Student: The target is a SnoaL-like domain-containing protein from Alphaproteobacteria: MSTPNSATISAFIHAQVQAWNQRDKKAFLAAYRKIAPGKLTIEYVGRSAPADGWAVLEQMWENTNAIVDIEEVLLSVNGSEAACHNINHMPSRDLKIHTVELYAFDGDDVNVRYFINNN

The starting nanobody, numbered sequentially along its chain, is: EVQLVESGGGLVQPGGSLRLSCAASGRTSSIFSMGWFRQAPGKGRELVASIMVVYGVTYYPDSVEGRFTISRDNAKRMVYLQMNSLRAEDTAVYYCAAATRGDEEELYDYWGQGTQVTVSS

Here is the predicted structure of the unmutated complex.
Amino acid sequence: MSTPNSATISAFIHAQVQAWNQRDKKAFLAAYRKIAPGKLTIEYVGRSAPADGWAVLEQMWENTNAIVDIEEVLLSVNGSEAACHNINHMPSRDLKIHTVELYAFDGDDVNVRYFINNN
Amino acid sequence: EVQLVESGGGLVQPGGSLRLSCAASGRTSSIFSMGWFRQAPGKGRELVASIMVVYGVTYYPDSVEGRFTISRDNAKRMVYLQMNSLRAEDTAVYYCAAATRGDEEELYDYWGQGTQVTVSS
Repeated sequence: MSTPNSATISAFIHAQVQAWNQRDKKAFLAAYRKIAPGKLTIEYVGRSAPADGWAVLEQMWENTNAIVDIEEVLLSVNGSEAACHNINHMPSRDLKIHTVELYAFDGDDVNVRYFINNN
Repeated sequence: EVQLVESGGGLVQPGGSLRLSCAASGRTSSIFSMGWFRQAPGKGRELVASIMVVYGVTYYPDSVEGRFTISRDNAKRMVYLQMNSLRAEDTAVYYCAAATRGDEEELYDYWGQGTQVTVSS
């Protein structure tokens, strides 16, 4: 399969955030299945090794979806890569957690690197 | 299932330091938050430090803020509590605990056996 174009990448980023905020797990995972029909790898930089992204998405959902709303601040797509600045709102704790998320798209494969800034 | 084993407790003089360790095993990928609780004789259990494993966000109550530091080593599946400037009122059994569905204190369902910390001259 060919690497997705910038419009497809942008639509994916928005769709998975929208599904997350709507508490729609099926739509959330489907957005990833559509963009990453091959291998999905996710790493929390400095906190985890790169791992099977499907397992990471399941744990992310199970652990945090109910208590986190995501605000998209900035999306930059360039070629086969995307960089996002998001704010993860955790209202029950009065917290705003800033993330920078780097997406690399290579045919059917997607690699995601999360940089989490809690200060 | 998540299993937690504490170590590093002991006797220390006031003003001293001690580092507690907590080894996590089992389904550790399901852990959202790790915490250290303490229980002094005749008192209720109280949270003294917590860390959201992925987010790295820490919390400390006022009684230990600035003296205690929670940290983790994901590669070794370890969580640490560095305790500095220890006082007699820090004497307690310290428990490592884990929560899988959030970080509220009532969600800590997995507990270690406890390690005694005694601050005495």

Tutor: All structures and outcomes here are model predictions, so experiments could show something different.

Student: Binder E104, in CDR3, has no lasting contact with the target. True or false: E104D would cost some binding.

Tutor: False; it is predicted to gain binding, and becomes the parent. D104 makes no lasting contact either, but the backbones of binder T100 and G102 now hydrogen-bond to target N63, while binder D103 loses its salt bridge to target R93. The shorter side chain may help indirectly, by letting the loop settle differently.

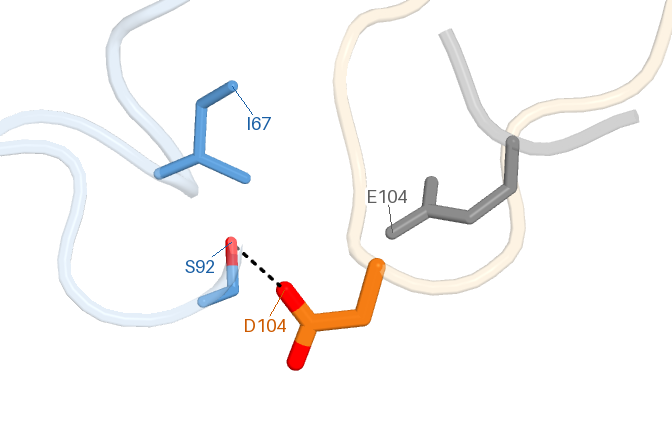
E104D near target I67 and S92, with the old side chain overlaid in gray, the new one orange and target residues blue. These views use one predicted model apiece and draw its polar contacts as dashes; the text goes by what most predictions agree on, which may be fewer bonds.

Student: V54, in CDR2, rests against target Y44, and its backbone hydrogen-bonds to target R47. Can I order V54I without worrying about losing binding?

Tutor: No, predicted binding drops. I54 keeps both contacts and D103 regains its salt bridge, but binder G102 loses its bond to target N63, and binder Y55 no longer lies against target N88. The extra carbon may nudge the neighboring loops.

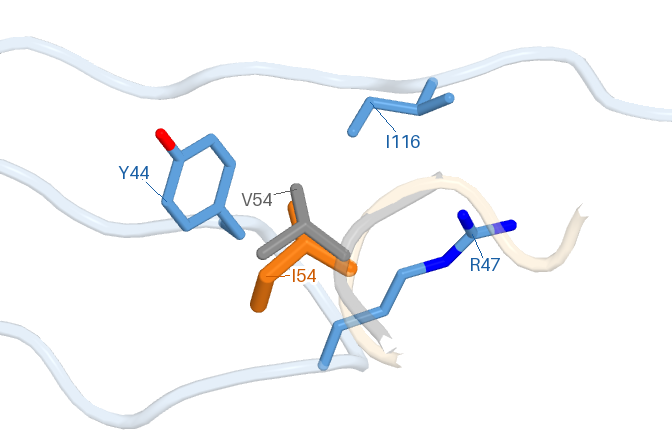
V54I with target Y44, R47 and I116.

Student: M52, also in CDR2, lies against target M90 and R93. What is the net effect of M52Y?

Tutor: A predicted net loss. Y52 keeps M90 and hydrogen-bonds to R93, and binder F32 and Y55 gain contacts. However, binder V57 leaves target L95, and framework N74 leaves target G46 and R47. Fitting the ring seems to cost contacts elsewhere.

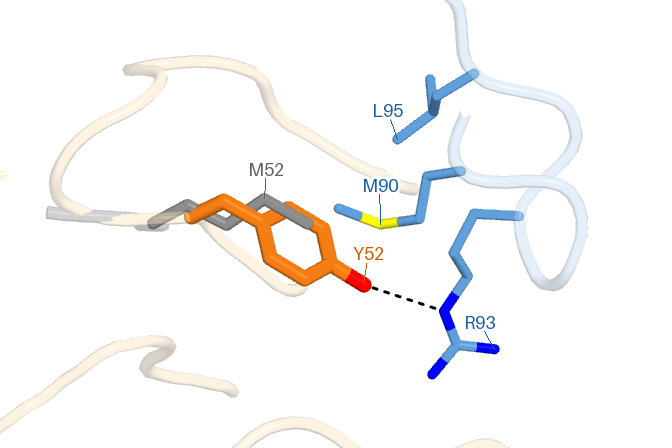
M52Y with target M90, R93 and L95.

Student: D103 only grazes target I67. Is the D103E mutant a poorer binder than the parent?

Tutor: No, it is predicted to be about equivalent, and the parent stays. The backbone of E103 hydrogen-bonds to target R93, while binder G56 loses its bond to target N118, perhaps an even trade.

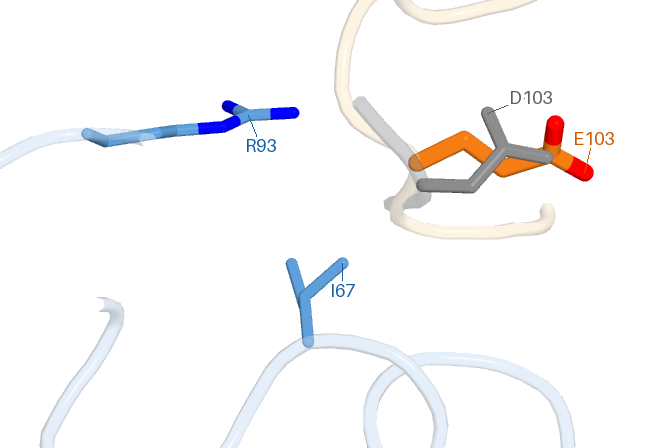
D103E with target I67 and R93.

Student: M52 touches target M90 and R93, V54 touches target Y44 and R47, and A99 in CDR3 has no stable contact. Does M52Y+V54I+A99E reduce affinity?

Tutor: No, it raises predicted affinity, and this mutant becomes the parent. E99 forms a salt bridge with target R93, Y52 hydrogen-bonds to that arginine and leans on target L95, and I54 keeps valine's contacts. Binder F32 adds target I67 and M90, while binder Y55 trades target N88 for I116. Since the first two substitutions each hurt alone, the new charge pair is a tempting explanation, but A99E is never tested by itself.

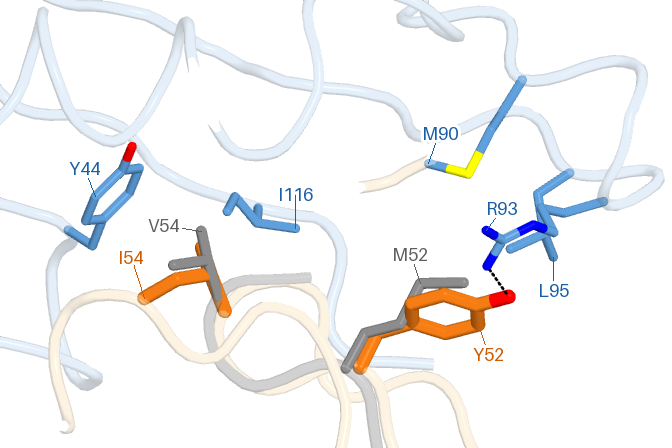
V54I and M52Y with target Y44, M90, R93, L95 and I116.

Student: Now Y52 engages target R93 and L95, I54 meets target Y44 and R47, and D104 sits against target S92. True or false: Y52E+I54V+D104E would cost some binding.

Tutor: True, the predicted loss is large, and no reliable pose emerges. Replacing a ring with a charge beside the greasy L95 could be costly, but the three effects cannot be separated.

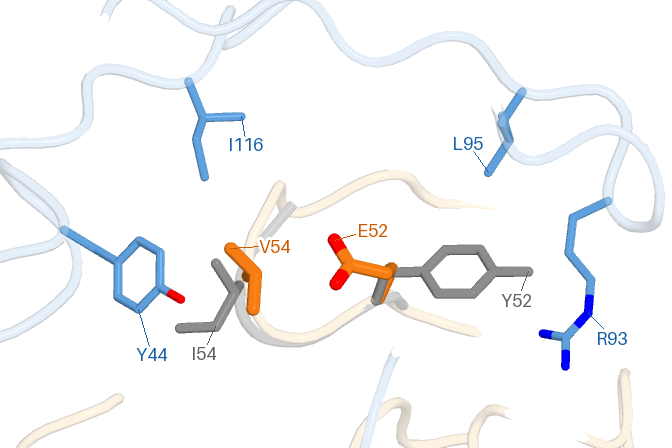
I54V and Y52E overlaid on the parent's pose, with target Y44, R93, L95 and I116.

Student: F32, in CDR1, nestles against target N63, T64, I67 and M90, and D103's backbone bonds to target R93. Can I order F32L+D103L without risking binding?

Tutor: No, predicted binding falls sharply, leaving no trustworthy placement. Leucine may fill the ring's space poorly, and the other substitution removes a negative charge near R93. Either could be responsible.

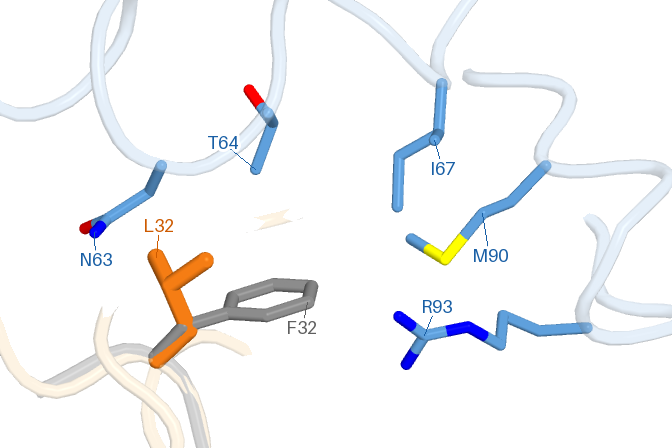
F32L overlaid on the parent's pose, with target N63, T64, I67, M90 and R93.

Student: R101, in CDR3, forms a salt bridge with target E62. What is the net effect of R101Y?

Tutor: A large predicted loss, with no dependable pose. Tyrosine cannot supply the positive charge that pairs with E62, and its rigid ring may also fit badly against that helix.

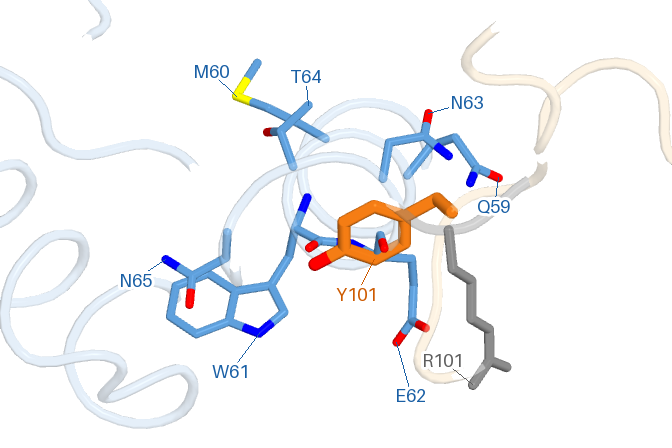
R101Y overlaid on the parent's pose, with target Q59 through N65, including E62.

Student: I54 rests on target Y44, with its backbone bonded to target R47. Is the I54V mutant a poorer binder?

Tutor: Yes, it is predicted to be poorer. V54 keeps both contacts, but binder S30 and T100 lose backbone hydrogen bonds to target N63. Valine is favored in the earlier parent and isoleucine in this one, so the better size probably depends on the surrounding residues.

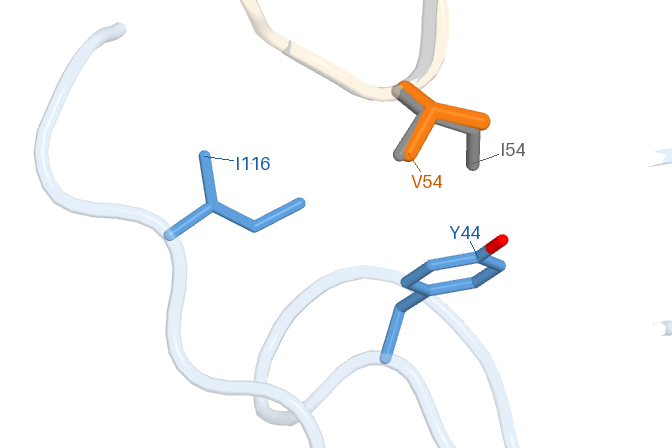
I54V with target Y44 and I116.

Student: D103 bonds through its backbone to target R93, and D104 lies against target S92. Does D103E+D104E reduce affinity?

Tutor: No, predicted affinity rises, and this mutant becomes the parent. Both glutamates keep the same contacts, so those do not explain the gain. In earlier parents D103E is neutral and aspartate is favored at 104, another sign that context matters.

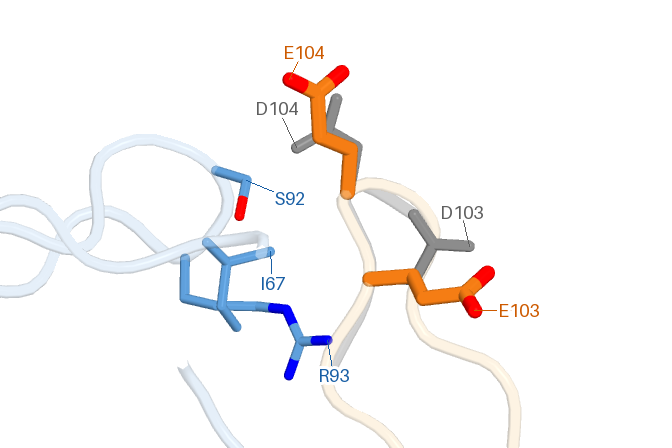
D103E and D104E with target I67, S92 and R93.

Student: Y52 contacts target R93 and L95, V57 in CDR2 touches target L95 and N118, and E104 meets target S92. True or false: Y52M+V57L+E104G would cost some binding.

Tutor: True, binding is predicted to weaken. M52 keeps L95 but loses the hydrogen bond to R93, L57 moves to target I97, and G104 only brushes the target. Binder F32 also leaves target N63 and T64. New contacts elsewhere apparently fail to compensate, though no single substitution can be blamed.

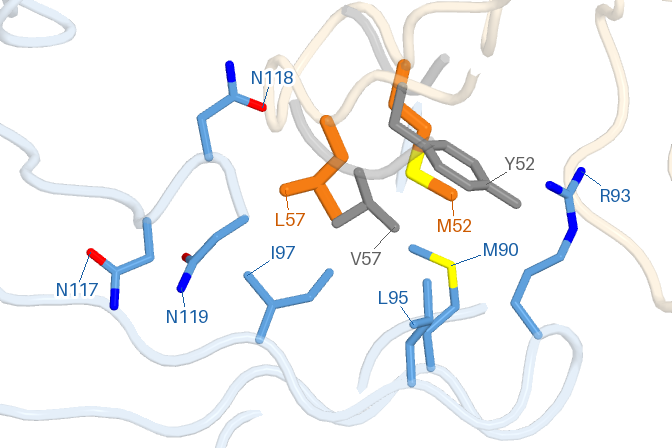
V57L and Y52M with target M90, R93, L95, I97 and N118.

Student: E106, in CDR3, lies against target R93. Can I order E106V without worrying about binding?

Tutor: Yes, predicted binding holds about steady, and the parent stays. V106 touches R93 too, suggesting that this position offers surface contact and does not need its charge.

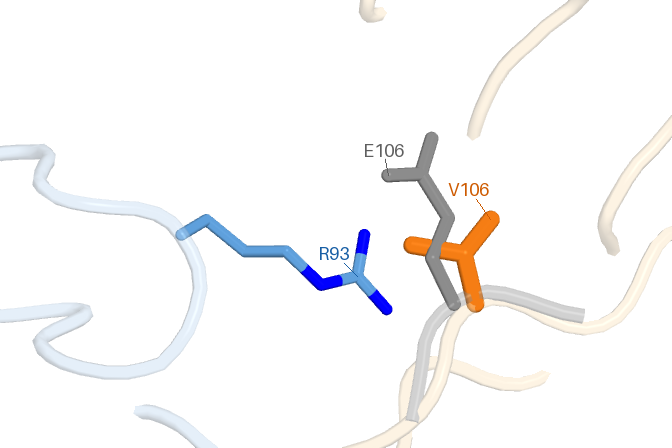
E106V with target R93.

Student: G56, in CDR2, makes only glancing contact with target R47. What is the net effect of G56L?

Tutor: A large net loss in predicted binding. L56 lands on target Y44 and the pose shifts. Binder I54 is displaced from target Y44 and R47 toward V68 and I97, and binder Y52 loses its bond to target R93. Glycine probably allows a close fit or backbone bend that leucine cannot.

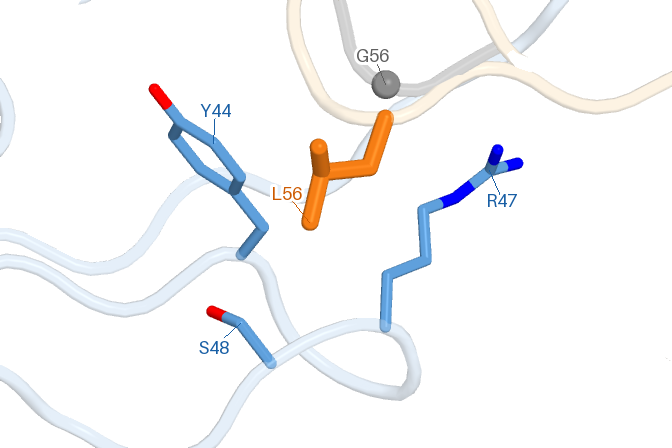
G56L with target Y44, R47 and S48, the parent overlaid on the new pose.

Student: Y52 meets target R93 and L95, V57 meets target L95 and N118, and E99 pairs with R93. Is Y52E+V57L+E99W a poorer binder?

Tutor: Yes, far poorer by prediction, with no convincing pose. Tryptophan cannot form the salt bridge, and an acid at 52 evidently does not make up for it. Both mutants containing Y52E fare very badly, but neither isolates it.

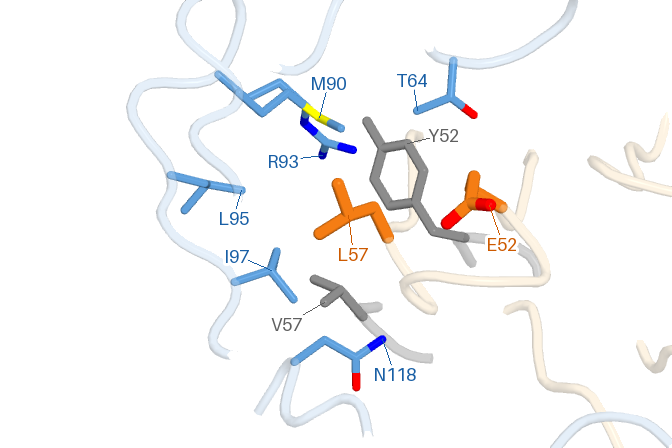
V57L and Y52E with target T64, M90, R93, L95, I97 and N118.

Student: F32 sits against target N63, T64, I67 and M90. Y55, in CDR2, covers target M90, I97 and I116, and its backbone bonds to target R47. Does F32W+Y55R reduce affinity?

Tutor: Yes, predicted affinity drops steeply, and the binder has no credible placement. Tryptophan may be too bulky, and arginine would bring a positive charge to a hydrophobic patch near R47. Either or both could matter.

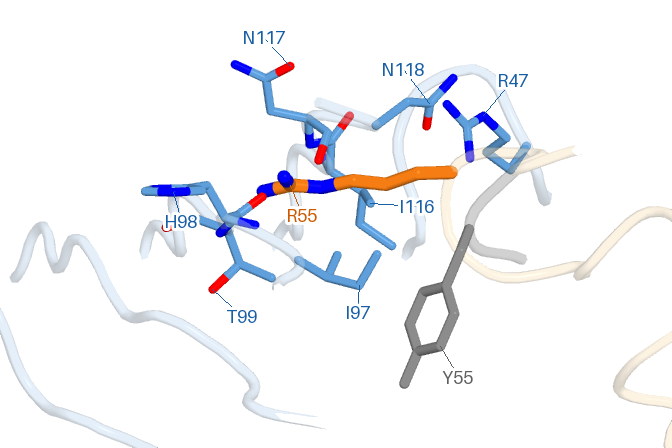
Y55R overlaid on the parent's pose, with target R47, I97, I116 and N118.

Student: Take F32 alone, against those same target residues, N63, T64, I67 and M90. True or false: F32R would cost some binding.

Tutor: True, a great deal of predicted binding is lost, and no reliable pose remains. This isolates position 32. A flexible, charged side chain is probably a poor replacement for a flat ring against I67 and M90, especially with target R93 nearby.

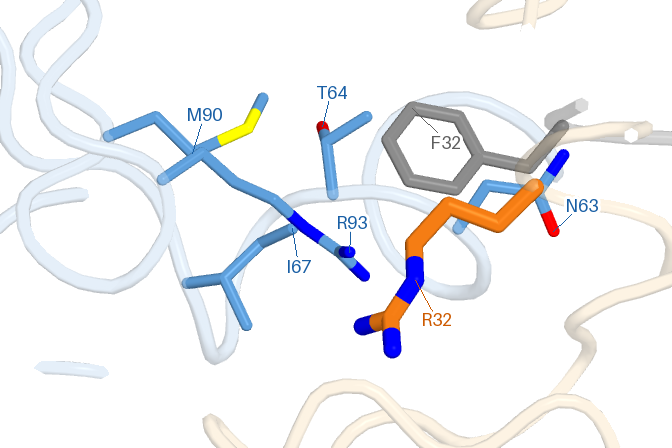
F32R with target N63, T64, I67, M90 and R93.

Student: F32 occupies that site, and G56 just skims target R47. Can I order F32Y+G56S without losing binding?

Tutor: No, predicted binding falls heavily, again without a trustworthy pose. Both substitutions are small, but a hydroxyl at 32 may lack room or a partner, and serine may restrict the loop at 56. Their effects cannot be told apart.

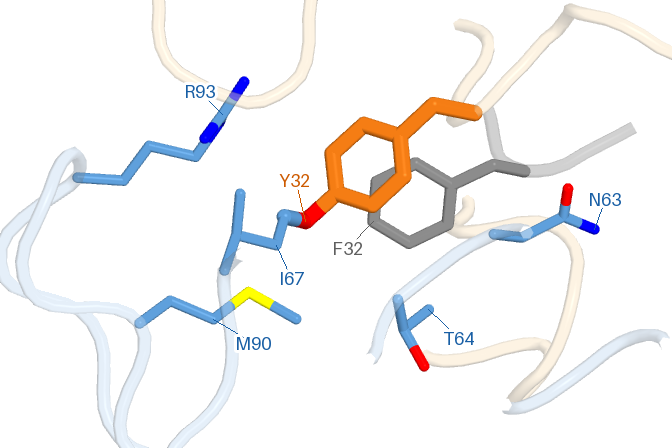
F32Y with target N63, T64, I67, M90 and R93.

Student: Y52 and E99 both engage target R93, Y52 also touches target L95, and I54 meets target Y44 and R47. What is the net effect of Y52M+I54V+E99S?

Tutor: A large predicted loss. M52 lies against target M90, V54 keeps isoleucine's contacts, and S99 has no lasting partner. Binder F32 also leaves target I67 and M90. Losing both side-chain bonds to R93 is a plausible cause, although I54V already hurts alone in a similar parent.

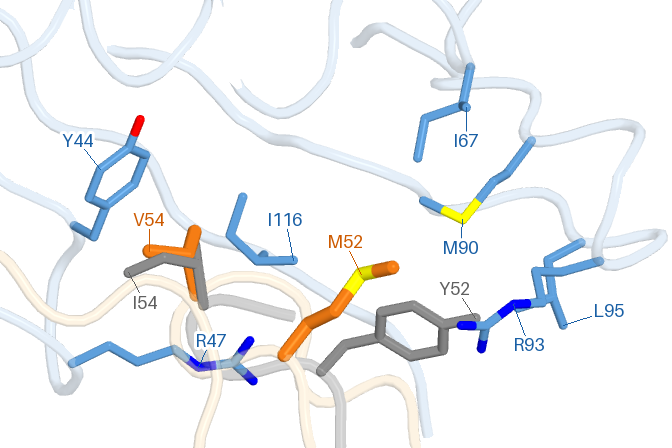
I54V and Y52M with target Y44, R47, I67, M90, R93, L95 and I116.

Student: Which design is best overall, and what does this target want?

Tutor: The best carries M52Y+V54I+A99E+D103E relative to the start, with position 104 back to glutamate. It is predicted to bind far better than the start, with moderate confidence in the interface. Its sequence is: EVQLVESGGGLVQPGGSLRLSCAASGRTSSIFSMGWFRQAPGKGRELVASIYVIYGVTYYPDSVEGRFTISRDNAKRMVYLQMNSLRAEDTAVYYCAAETRGEEEELYDYWGQGTQVTVSS

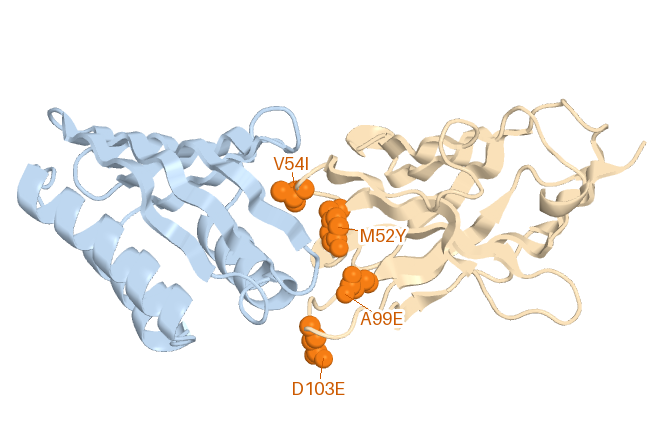
The final complex, with the target pale blue, the binder pale orange and side chains that differ from the start as orange spheres.

Tutor: The predictions favor surrounding target R93 with an acid at binder position 99, a tyrosine at 52 and the backbone of 103. They favor hydrophobic cover from binder F32 on target I67 and M90, I54 on target Y44, Y55 on target M90, I97 and I116, and V57 on target L95. Backbone hydrogen bonds to target R47 and N63 help position the loops.

They also favor keeping arginine at binder 101, although its salt bridge to target E62 is not among the final modelled contacts. Glutamates at 103 and 104 suit this design, while 106 tolerates valine. The clearest things to avoid are positive charge at 32, bulk at 56 and tyrosine at 101. Stripping away R93's partners also looks risky, and a substitution's predicted effect can reverse when its neighbors change.